# Reading a Nanobody Interface One Change at a Time

The target is the small ribosomal subunit protein bS16c from *Gracilaria tenuistipitata* var. *liui*, and the binder is a nanobody. Residues are numbered sequentially along each chain.

Target sequence: MLKIRLKRFGRKRQPSYRIIVIDSRKPRDGRPIEEIGFYSPLNNKSKINLIQVKKRIYQGAQPTKKVQQIISQFEKQN

Starting nanobody: DVQLVESGGGLVQPGGSLRLSCAASESIASFYIMAWYRQGPGEQRELVAVIFSDGSALYADSVKGRFTISRDNAKNMVYLLMSNLRPEDTAVYYCNRHNEDPWGQGTQVTVSS

Predicted starting complex, target first:
């Protein structure tokens, strides 16, 4: 089953996240199928490929609640 | 957790129409996704339609042109207007935010002559 979730990167005091599509049967540190955006909470910046997100959701990918919140904020700002 | 209650199902003849309703226990205005799923006997739940917060919608190929998903944030309602119904549309229909537990009881749609 496909999921859309955050993958943490950056420093402990400055976390940043990639928004990734993964197969939930793969290890957590496994290679993502696709990266569809990023989210930086400290400066509240994000860049998201909305077309690809919607396509992946249609294909059955399940975004986490946090990912959904981030996407909603991105849509309001853009 | 938000509570979602489905209603509006019933028995209908092929070619008929039904409007399903999904009532939410809290405001849905902040939900990026609302969706309808369906599950036939002995089958896995499948996505039927999804509506995004910007009003855009996507549909399973099997229902394109026949089903319309909509949302009324003021009433905390999500709808599925089903037209030109076929026997293969027979299933229990569920609304859900993100394909996660808990699920409601669903509403049965039966298309039979």
């Amino acid at each position: 089953m496909l999921k859309i979730r955050l993958k943490r990167f950056g420093r402990k005091r400055q976390p940043s996240y990639r928004i990734i599509v993964i197969d939930s049967r793969k290890p957590r540190d496994g290679r993502p199928i696709e990266e569809i955006g990023f989210y930086s909470p400290l400066n509240n910046k994000s860049k998201i490929n909305l077309i690809q997100v919607k396509k992946r959701i249609y294909q059955g990918a399940q975004p986490t609640k946090k990912v959904q919140q981030i996407i909603s904020q991105f849509e309001k700002q853009n | 957790d938000v509570q979602l209650v489905e209603s509006g199902g019933g028995l209908v003849q092929p070619g008929g129409s039904l409007r399903l309703s999904c009532a939410a226990s809290e405001s849905i205005a902040s939900f990026y996704i609302m969706a309808w799923y369906r599950q036939g006997p002995g089958e896995q739940r499948e996505l039927v339609a999804v509506i995004f917060s910007d009003g855009s919608a996507l549909y399973a190929d099997s229902v394109k042109g026949r089903f319309t998903i909509s949302r009324d944030n003021a009433k905390n309602m999500v709808y599925l207007l089903m037209s030109n119904l076929r026997p293969e549309d027979t299933a229990v229909y569920y609304c859900n935010r993100h394909n996660e537990d808990p699920w409601g009881q669903g509403t049965q749609v039966t298309v039979s002559s």

Every structure here, and every effect on binding, was computed by a prediction model; none was measured in a laboratory.

## 1. F52W

The modeled complex suggested that F52W, compared with the starting design, loosened binding to the target. F52, in CDR2, had packed against the target's K54 and I57. With W52 the model gave no pose reliable enough to read contacts from. Tryptophan is larger than phenylalanine, so it may have fitted poorly here. F52 stayed.

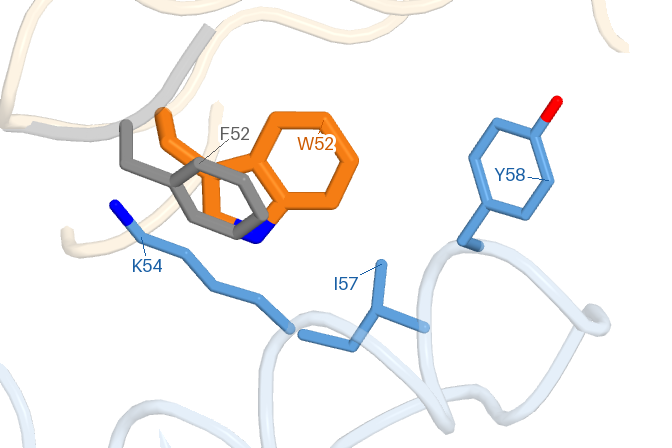
Close-up of F52W, with the old side chain in gray, the new one in orange and the target's K54, I57 and Y58 in blue. Here and below, any dashes link polar atoms that lie close in one sampled model; a bond that most other predictions lack is treated as absent in the text.

## 2. Y32W + S53G

With Y32W + S53G, the binder was expected to bind more tightly, and both changes were carried forward. In CDR1, Y32 had packed on the target's I57, Q68, I71, S72 and E75 and hydrogen-bonded to E75. W32 kept that bond and most of the packing, lost Q68, and reached V53 and K54. In CDR2, S53 had hydrogen-bonded to E75, while G53 only grazed it. The binder's H98 also gained a backbone hydrogen bond to Q62. The larger aromatic surface of W32 may have helped, but the two changes were not tested apart.

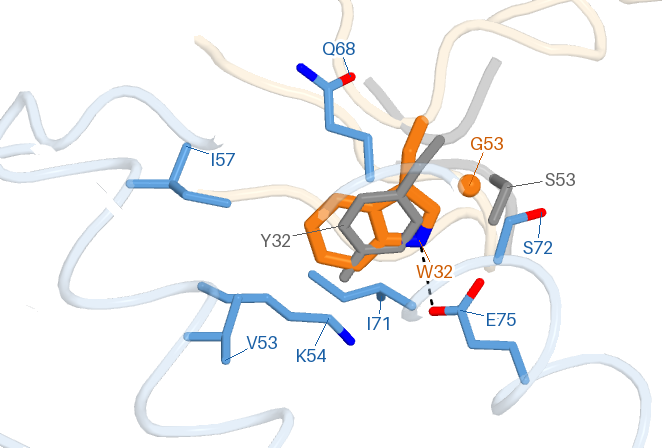
Close-up of Y32W + S53G beside the target's V53, K54, I57, Q68, I71, S72 and E75.

## 3. S56D

Here S56D, in CDR2, was examined, and predicted binding was essentially unaffected by it. S56 had hydrogen-bonded to the target's K54; D56 formed a salt bridge with the same lysine. Opposite charges attract, but the binder's D54 already paired with K54, so a second acid may have added little. The best design so far kept S56.

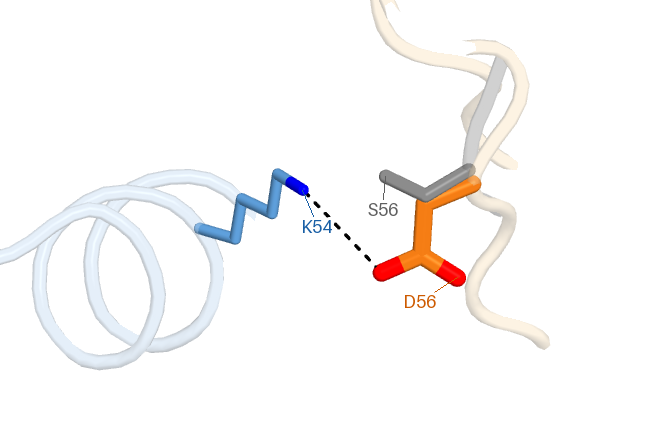
Close-up of S56D beside the target's K54.

## 4. L58I

The change in this step was L58I, in CDR2, and its predicted effect was neutral for binding. L58 had packed on the target's K54 and Y58, and I58 did the same. The binder's V50 also came to pack on Y58. Leucine and isoleucine are both greasy and nearly equal in size, which probably explains the small effect. L58 was kept.

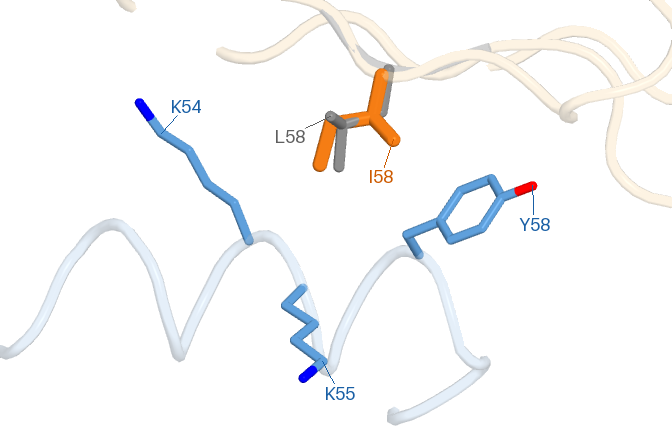
Close-up of L58I beside the target's K54, K55 and Y58.

## 5. I33S + S56F

Upon I33S + S56F, the complex with the target was predicted to form less readily. I33, in CDR1, had packed on the target's I57 and P63, and S56 had hydrogen-bonded to K54. The new contacts could not be read with confidence. I33S swapped a greasy side chain for a small polar one, and S56F did roughly the reverse; either could have done the harm, and this step cannot say which. Neither was carried forward.

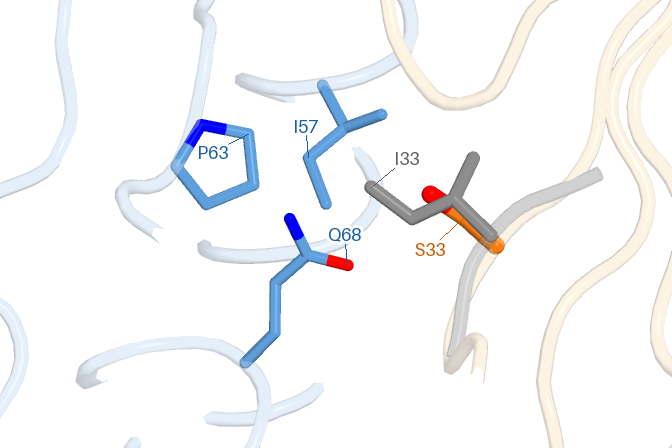
Close-up of the I33S change beside the target's I57, P63 and Q68.

## 6. W32L

In this binder, W32L was predicted to reduce binding by a large margin. W32 had packed on the target's V53, K54, I57, I71, S72 and E75 and hydrogen-bonded to E75. No trustworthy pose came back for L32. Leucine is greasy but smaller, and its side chain cannot hydrogen-bond, so it probably could not replace either role. W32 stayed.

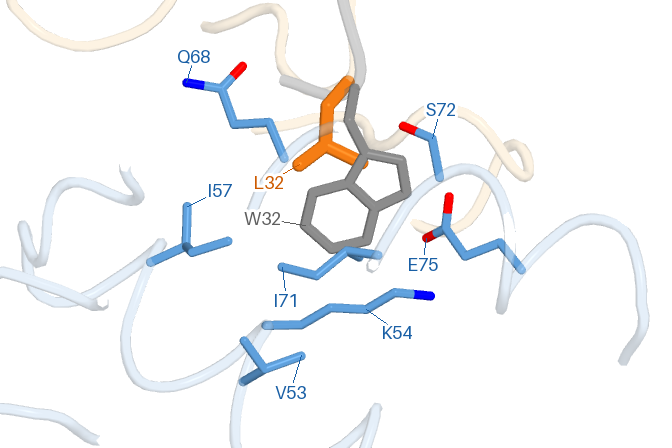
Close-up of W32L beside the target's V53, K54, I57, Q68, I71, S72 and E75.

## 7. W32H

The modeled complex suggested that W32H, compared with the best design so far, greatly loosened binding to the target. The contacts at stake were again those of W32 with the target's two helices, including the hydrogen bond to E75. H32 gave no dependable pose. Histidine is aromatic and can hydrogen-bond, but it is smaller and more polar than tryptophan, so lost greasy surface is a likely cause. W32 remained in place.

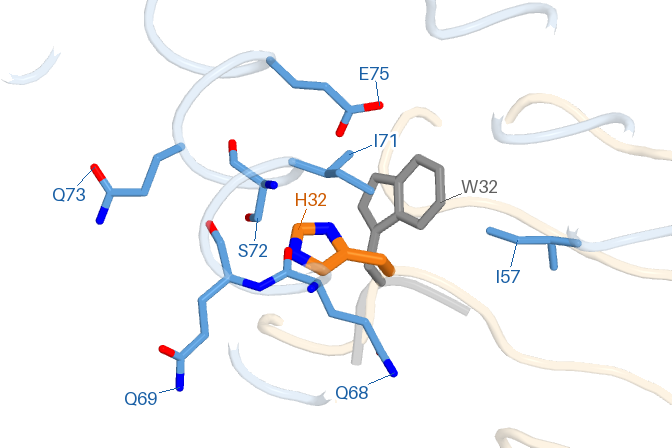
Close-up of W32H, laid onto the earlier design's pose, beside the target's I57, Q68, Q69, I71, S72, Q73 and E75.

## 8. L58E

With L58E, the binder was expected to bind far less tightly. L58 had packed on the target's K54 and Y58, whereas the placement of E58 was too uncertain to interpret. A negative charge might seem welcome near the positive K54. Even so, a charged side chain is a poor substitute for a greasy one against the ring of Y58, which may be what counted. L58 was retained.

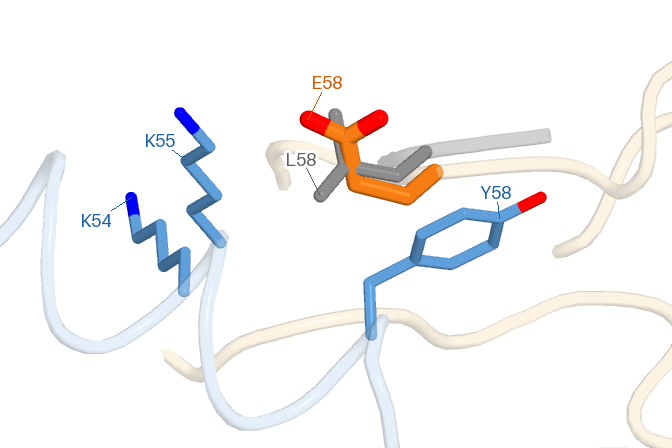
Close-up of L58E beside the target's K54, K55 and Y58.

## 9. E100L

Here E100L, in CDR3, was examined, and predicted binding was enhanced by it. E100 had made no lasting contact with the target, and L100 only brushed Q62. Meanwhile W32 lost its packing on V53. These contacts are too slight to explain the gain. L100 joined the best design so far.

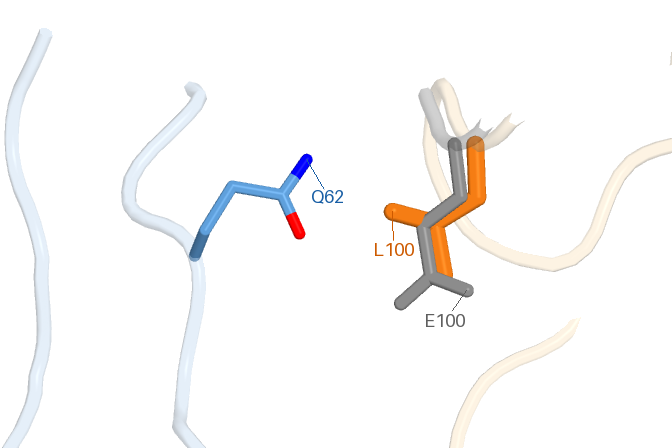
Close-up of E100L beside the target's Q62.

## 10. F52V + L58E

The changes in this step were F52V + L58E, and together they were predicted to be strongly destabilizing for binding. F52 had packed on the target's K54 and I57, and L58 on K54 and Y58; neither replacement could be placed confidently. L58E alone had already been predicted to be very harmful in step 8, so it may account for much of this result. What F52V added cannot be told. Both original residues stayed.

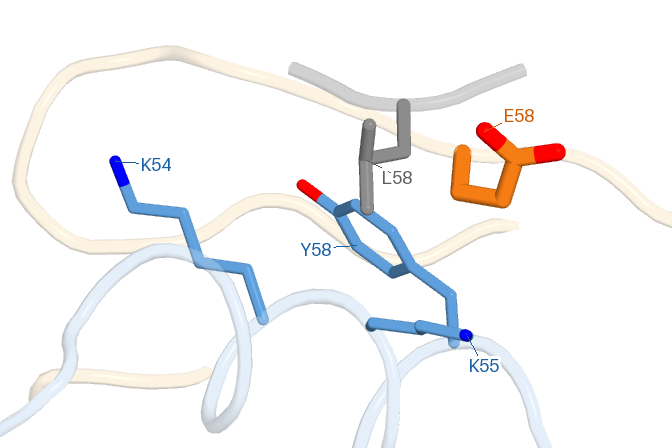
Close-up of the L58E change beside the target's K54, K55 and Y58.

## 11. L58I

Upon L58I, now tried with L100 present, the complex with the target was predicted to form about as readily as before. I58 again packed on the target's K54 and Y58, just as L58 had. The agreement with step 4 suggests that either greasy side chain of this size can serve here. L58 was kept.

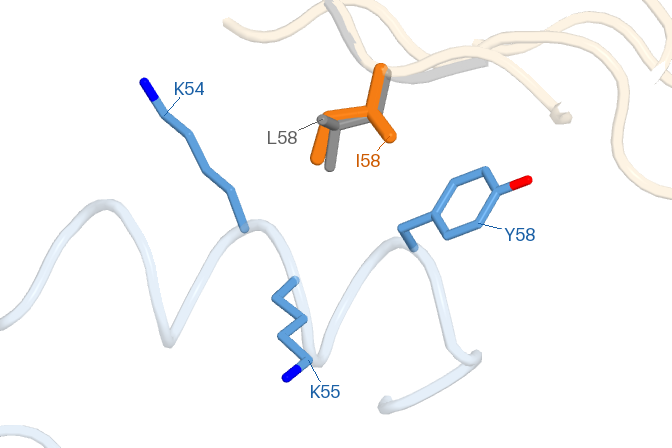
Close-up of L58I, in the design carrying L100, beside the target's K54, K55 and Y58.

## 12. V50S

In this binder, V50S was predicted to reduce binding severely. V50, in CDR2, had packed on the target's Y58, and S50 made no lasting contact. The binder's L47 also left Y58, I33 left P63, and W32 left K54. New packing by W32 on V53, L58 on I57 and L100 on K65 did not make up for this. Serine is smaller and more polar than valine, so it probably offered Y58 too little greasy surface. V50 stayed.

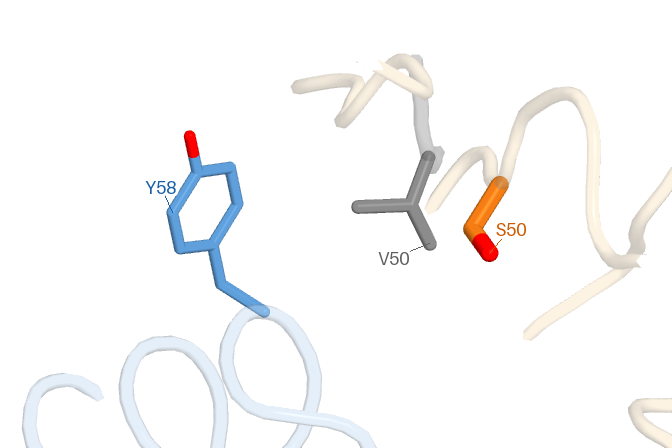
Close-up of V50S beside the target's Y58.

## 13. G53S + L58K

The modeled complex suggested that G53S + L58K, compared with the best design so far, greatly loosened binding to the target. S53 regained a hydrogen bond to the target's E75, but K58 packed only on Y58, no longer on K54. Elsewhere, D1 formed a salt bridge with K65, S30 a backbone hydrogen bond to S72, and W32 packed on V53; I33 lost P63, L47 lost Y58, and the binder's D54 stopped packing on E75. A positive K58 near the positive K54 may have been unfavorable, though the pair was not separated. Neither change was kept.

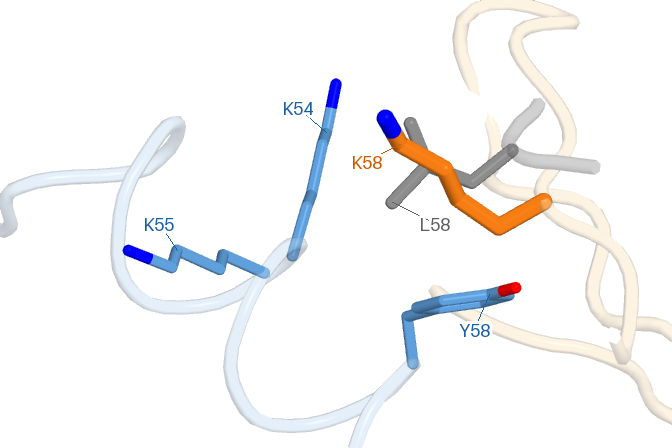
Close-up of the L58K change beside the target's K54, K55 and Y58.

## 14. D54G

With D54G, in CDR2, the binder was expected to bind more tightly. The binder's D54 had formed a salt bridge with the target's K54, but it also sat close to E75, which carries the same negative charge. G54 gave up the salt bridge and made a backbone hydrogen bond to E75. W32 no longer packed on E75, though its hydrogen bond there remained. Relief from repulsion between the two acids may have outweighed the lost salt bridge. G54 was carried forward.

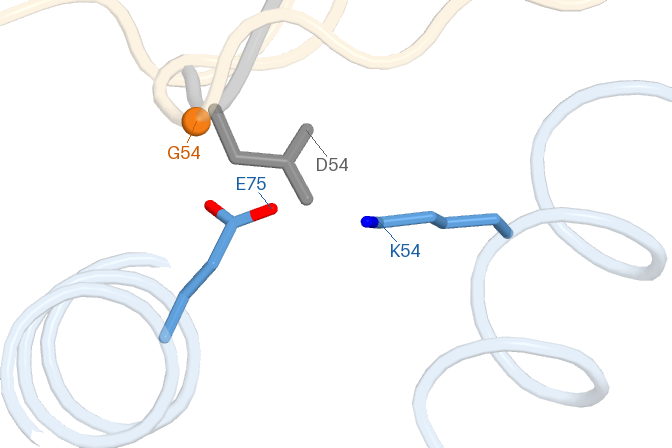
Close-up of D54G beside the target's K54 and E75.

## 15. F52Y + L100Y

Here F52Y + L100Y were examined, and predicted binding was greatly diminished by the pair. Y52 kept the packing on the target's K54 and I57, and its side chain added a hydrogen bond to the backbone of K54. Y100 lightly touched Q62 and P63. On contacts alone this looks no poorer than before, so the result is unexplained, and blame cannot be assigned to either change. F52 and L100 stayed.

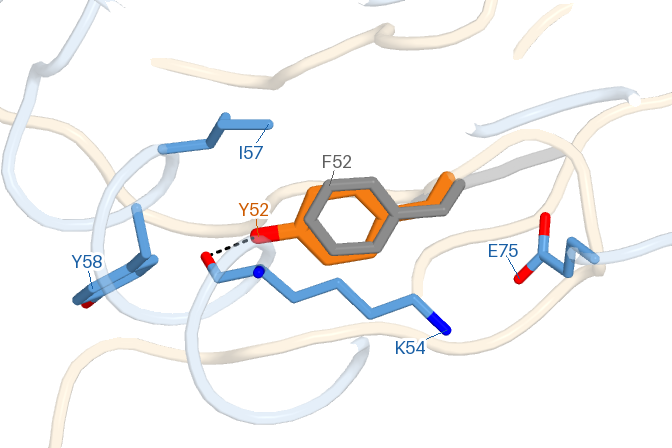
Close-up of the F52Y change beside the target's K54, I57, Y58 and E75.

## 16. G54Q + Y59F

The changes in this step were G54Q + Y59F, and together they were predicted to be neutral for binding. Q54 lost the backbone hydrogen bond to the target's E75 but packed on E75 and K76. F59, in CDR2, kept the backbone hydrogen bond to Y58 that Y59 had made. Since that bond does not involve the side chain, losing the tyrosine's hydroxyl may have mattered little. The best design so far was unchanged.

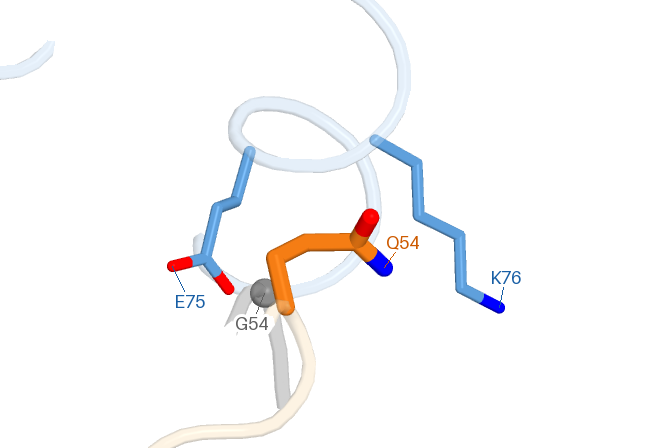
Close-up of the G54Q change beside the target's E75 and K76.

## 17. G53Q + G54I

Upon G53Q + G54I, the complex with the target was predicted to form far less readily, and the binder settled in a different pose. G53 had grazed the target's E75, and G54 had held it by a backbone hydrogen bond. In the new pose Q53 packed on K65, I54 packed on Q68 and Q69, and both made backbone hydrogen bonds to Q68. Two larger side chains side by side may not have suited the original arrangement. Both glycines stayed.

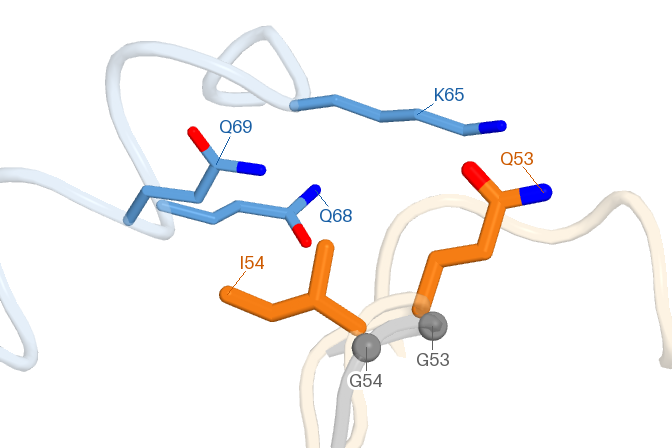
Close-up of G53Q + G54I beside the target's K65, Q68 and Q69, with the old binder laid onto the new pose.

## 18. W32G

In this binder, W32G was predicted to reduce binding drastically. W32 had packed on the target's K54, I57, Q68, I71 and S72 and hydrogen-bonded to E75. G32 made no lasting contact, and the whole pose shifted. Glycine has no side chain to fill that space, so the loss of this anchor is a reasonable explanation. W32 was retained.

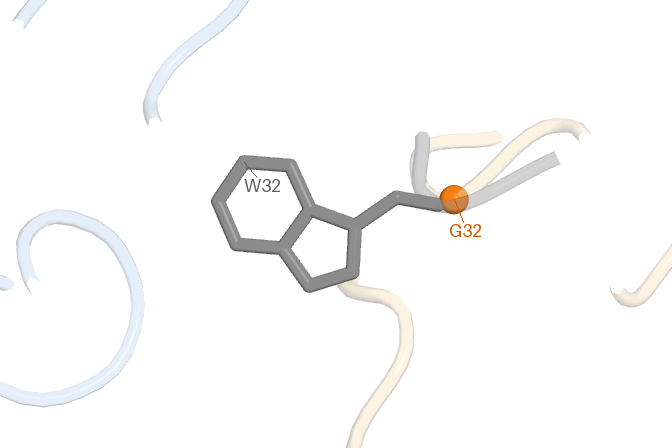
Close-up of W32G, with the old binder laid onto the new pose and no target residue near enough to be drawn.

## 19. I33Y

The modeled complex suggested that I33Y, compared with the best design so far, loosened binding to the target by a large margin. Y33 still packed on the target's I57 and P63, as I33 had. W32 gained packing on V53, and L100 on Q62. However, the side chain of H98, in CDR3, lost its hydrogen bonds to Q62 and to the backbone of I57, along with its packing on I57. The bulkier, more polar tyrosine may have disturbed H98. I33 stayed.

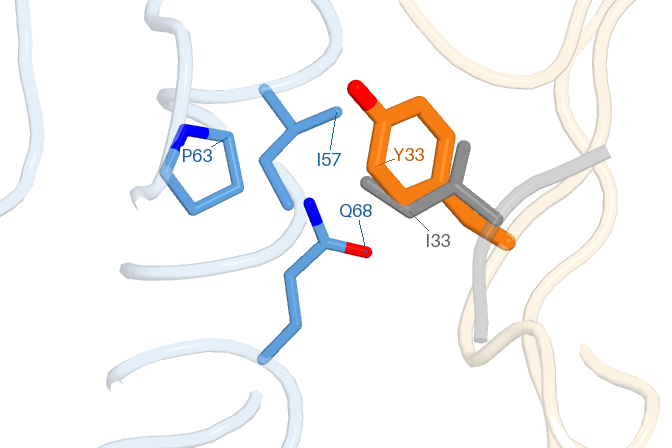
Close-up of I33Y beside the target's I57, P63 and Q68.

## The best design

The best design overall carried Y32W, S53G, E100L and D54G, and was predicted to bind far better than the starting nanobody.

Final nanobody: DVQLVESGGGLVQPGGSLRLSCAASESIASFWIMAWYRQGPGEQRELVAVIFGGGSALYADSVKGRFTISRDNAKNMVYLLMSNLRPEDTAVYYCNRHNLDPWGQGTQVTVSS

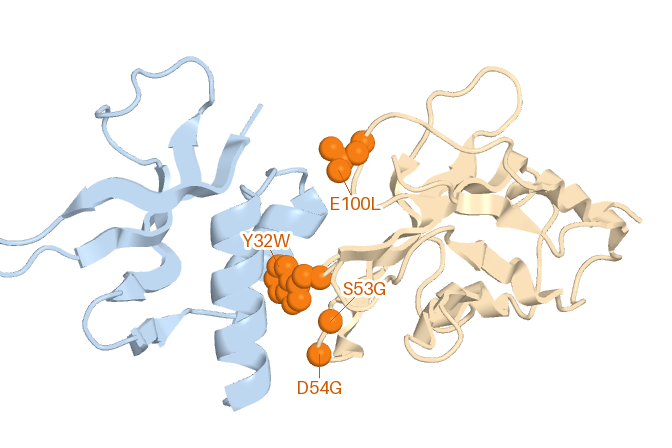
The whole final complex, with the target in pale blue, the binder in pale orange and the side chains that differ from the start as orange spheres.

## What this target wants from a binder

The predictions favor a greasy binder surface laid against the target's I57, Y58, P63 and I71, with polar contacts at the edges to K54, Q62 and E75.

Position 32 carried the most visible load. It favored a large aromatic side chain that can also hydrogen-bond to E75: leucine, histidine and glycine were each predicted to be far worse than tryptophan. The step from tyrosine to tryptophan looked helpful, but it came together with S53G.

Around Y58, the predictions favored greasy side chains of moderate size. Valine at 50 far outperformed serine. At 58, leucine and isoleucine were interchangeable, while glutamate was very harmful; lysine also fared badly, though alongside G53S. Position 33 favored isoleucine over tyrosine, and serine did poorly there in a pair. At 52, phenylalanine was the safest choice: tryptophan alone was worse, and valine and tyrosine appeared only in losing pairs.

Near E75, it seems wise to avoid a negative charge at 54, where glycine beat aspartate. Glutamine there was tolerated alongside Y59F. Glycine at 53 remains less certain, because it was never tested alone. Position 56 accepted either serine or aspartate facing K54. Leucine at 100 was favored over glutamate, for reasons the contacts do not show.

Finally, a new contact is not a gain in itself. Several changes added hydrogen bonds or salt bridges and were still predicted to bind no better, or much worse.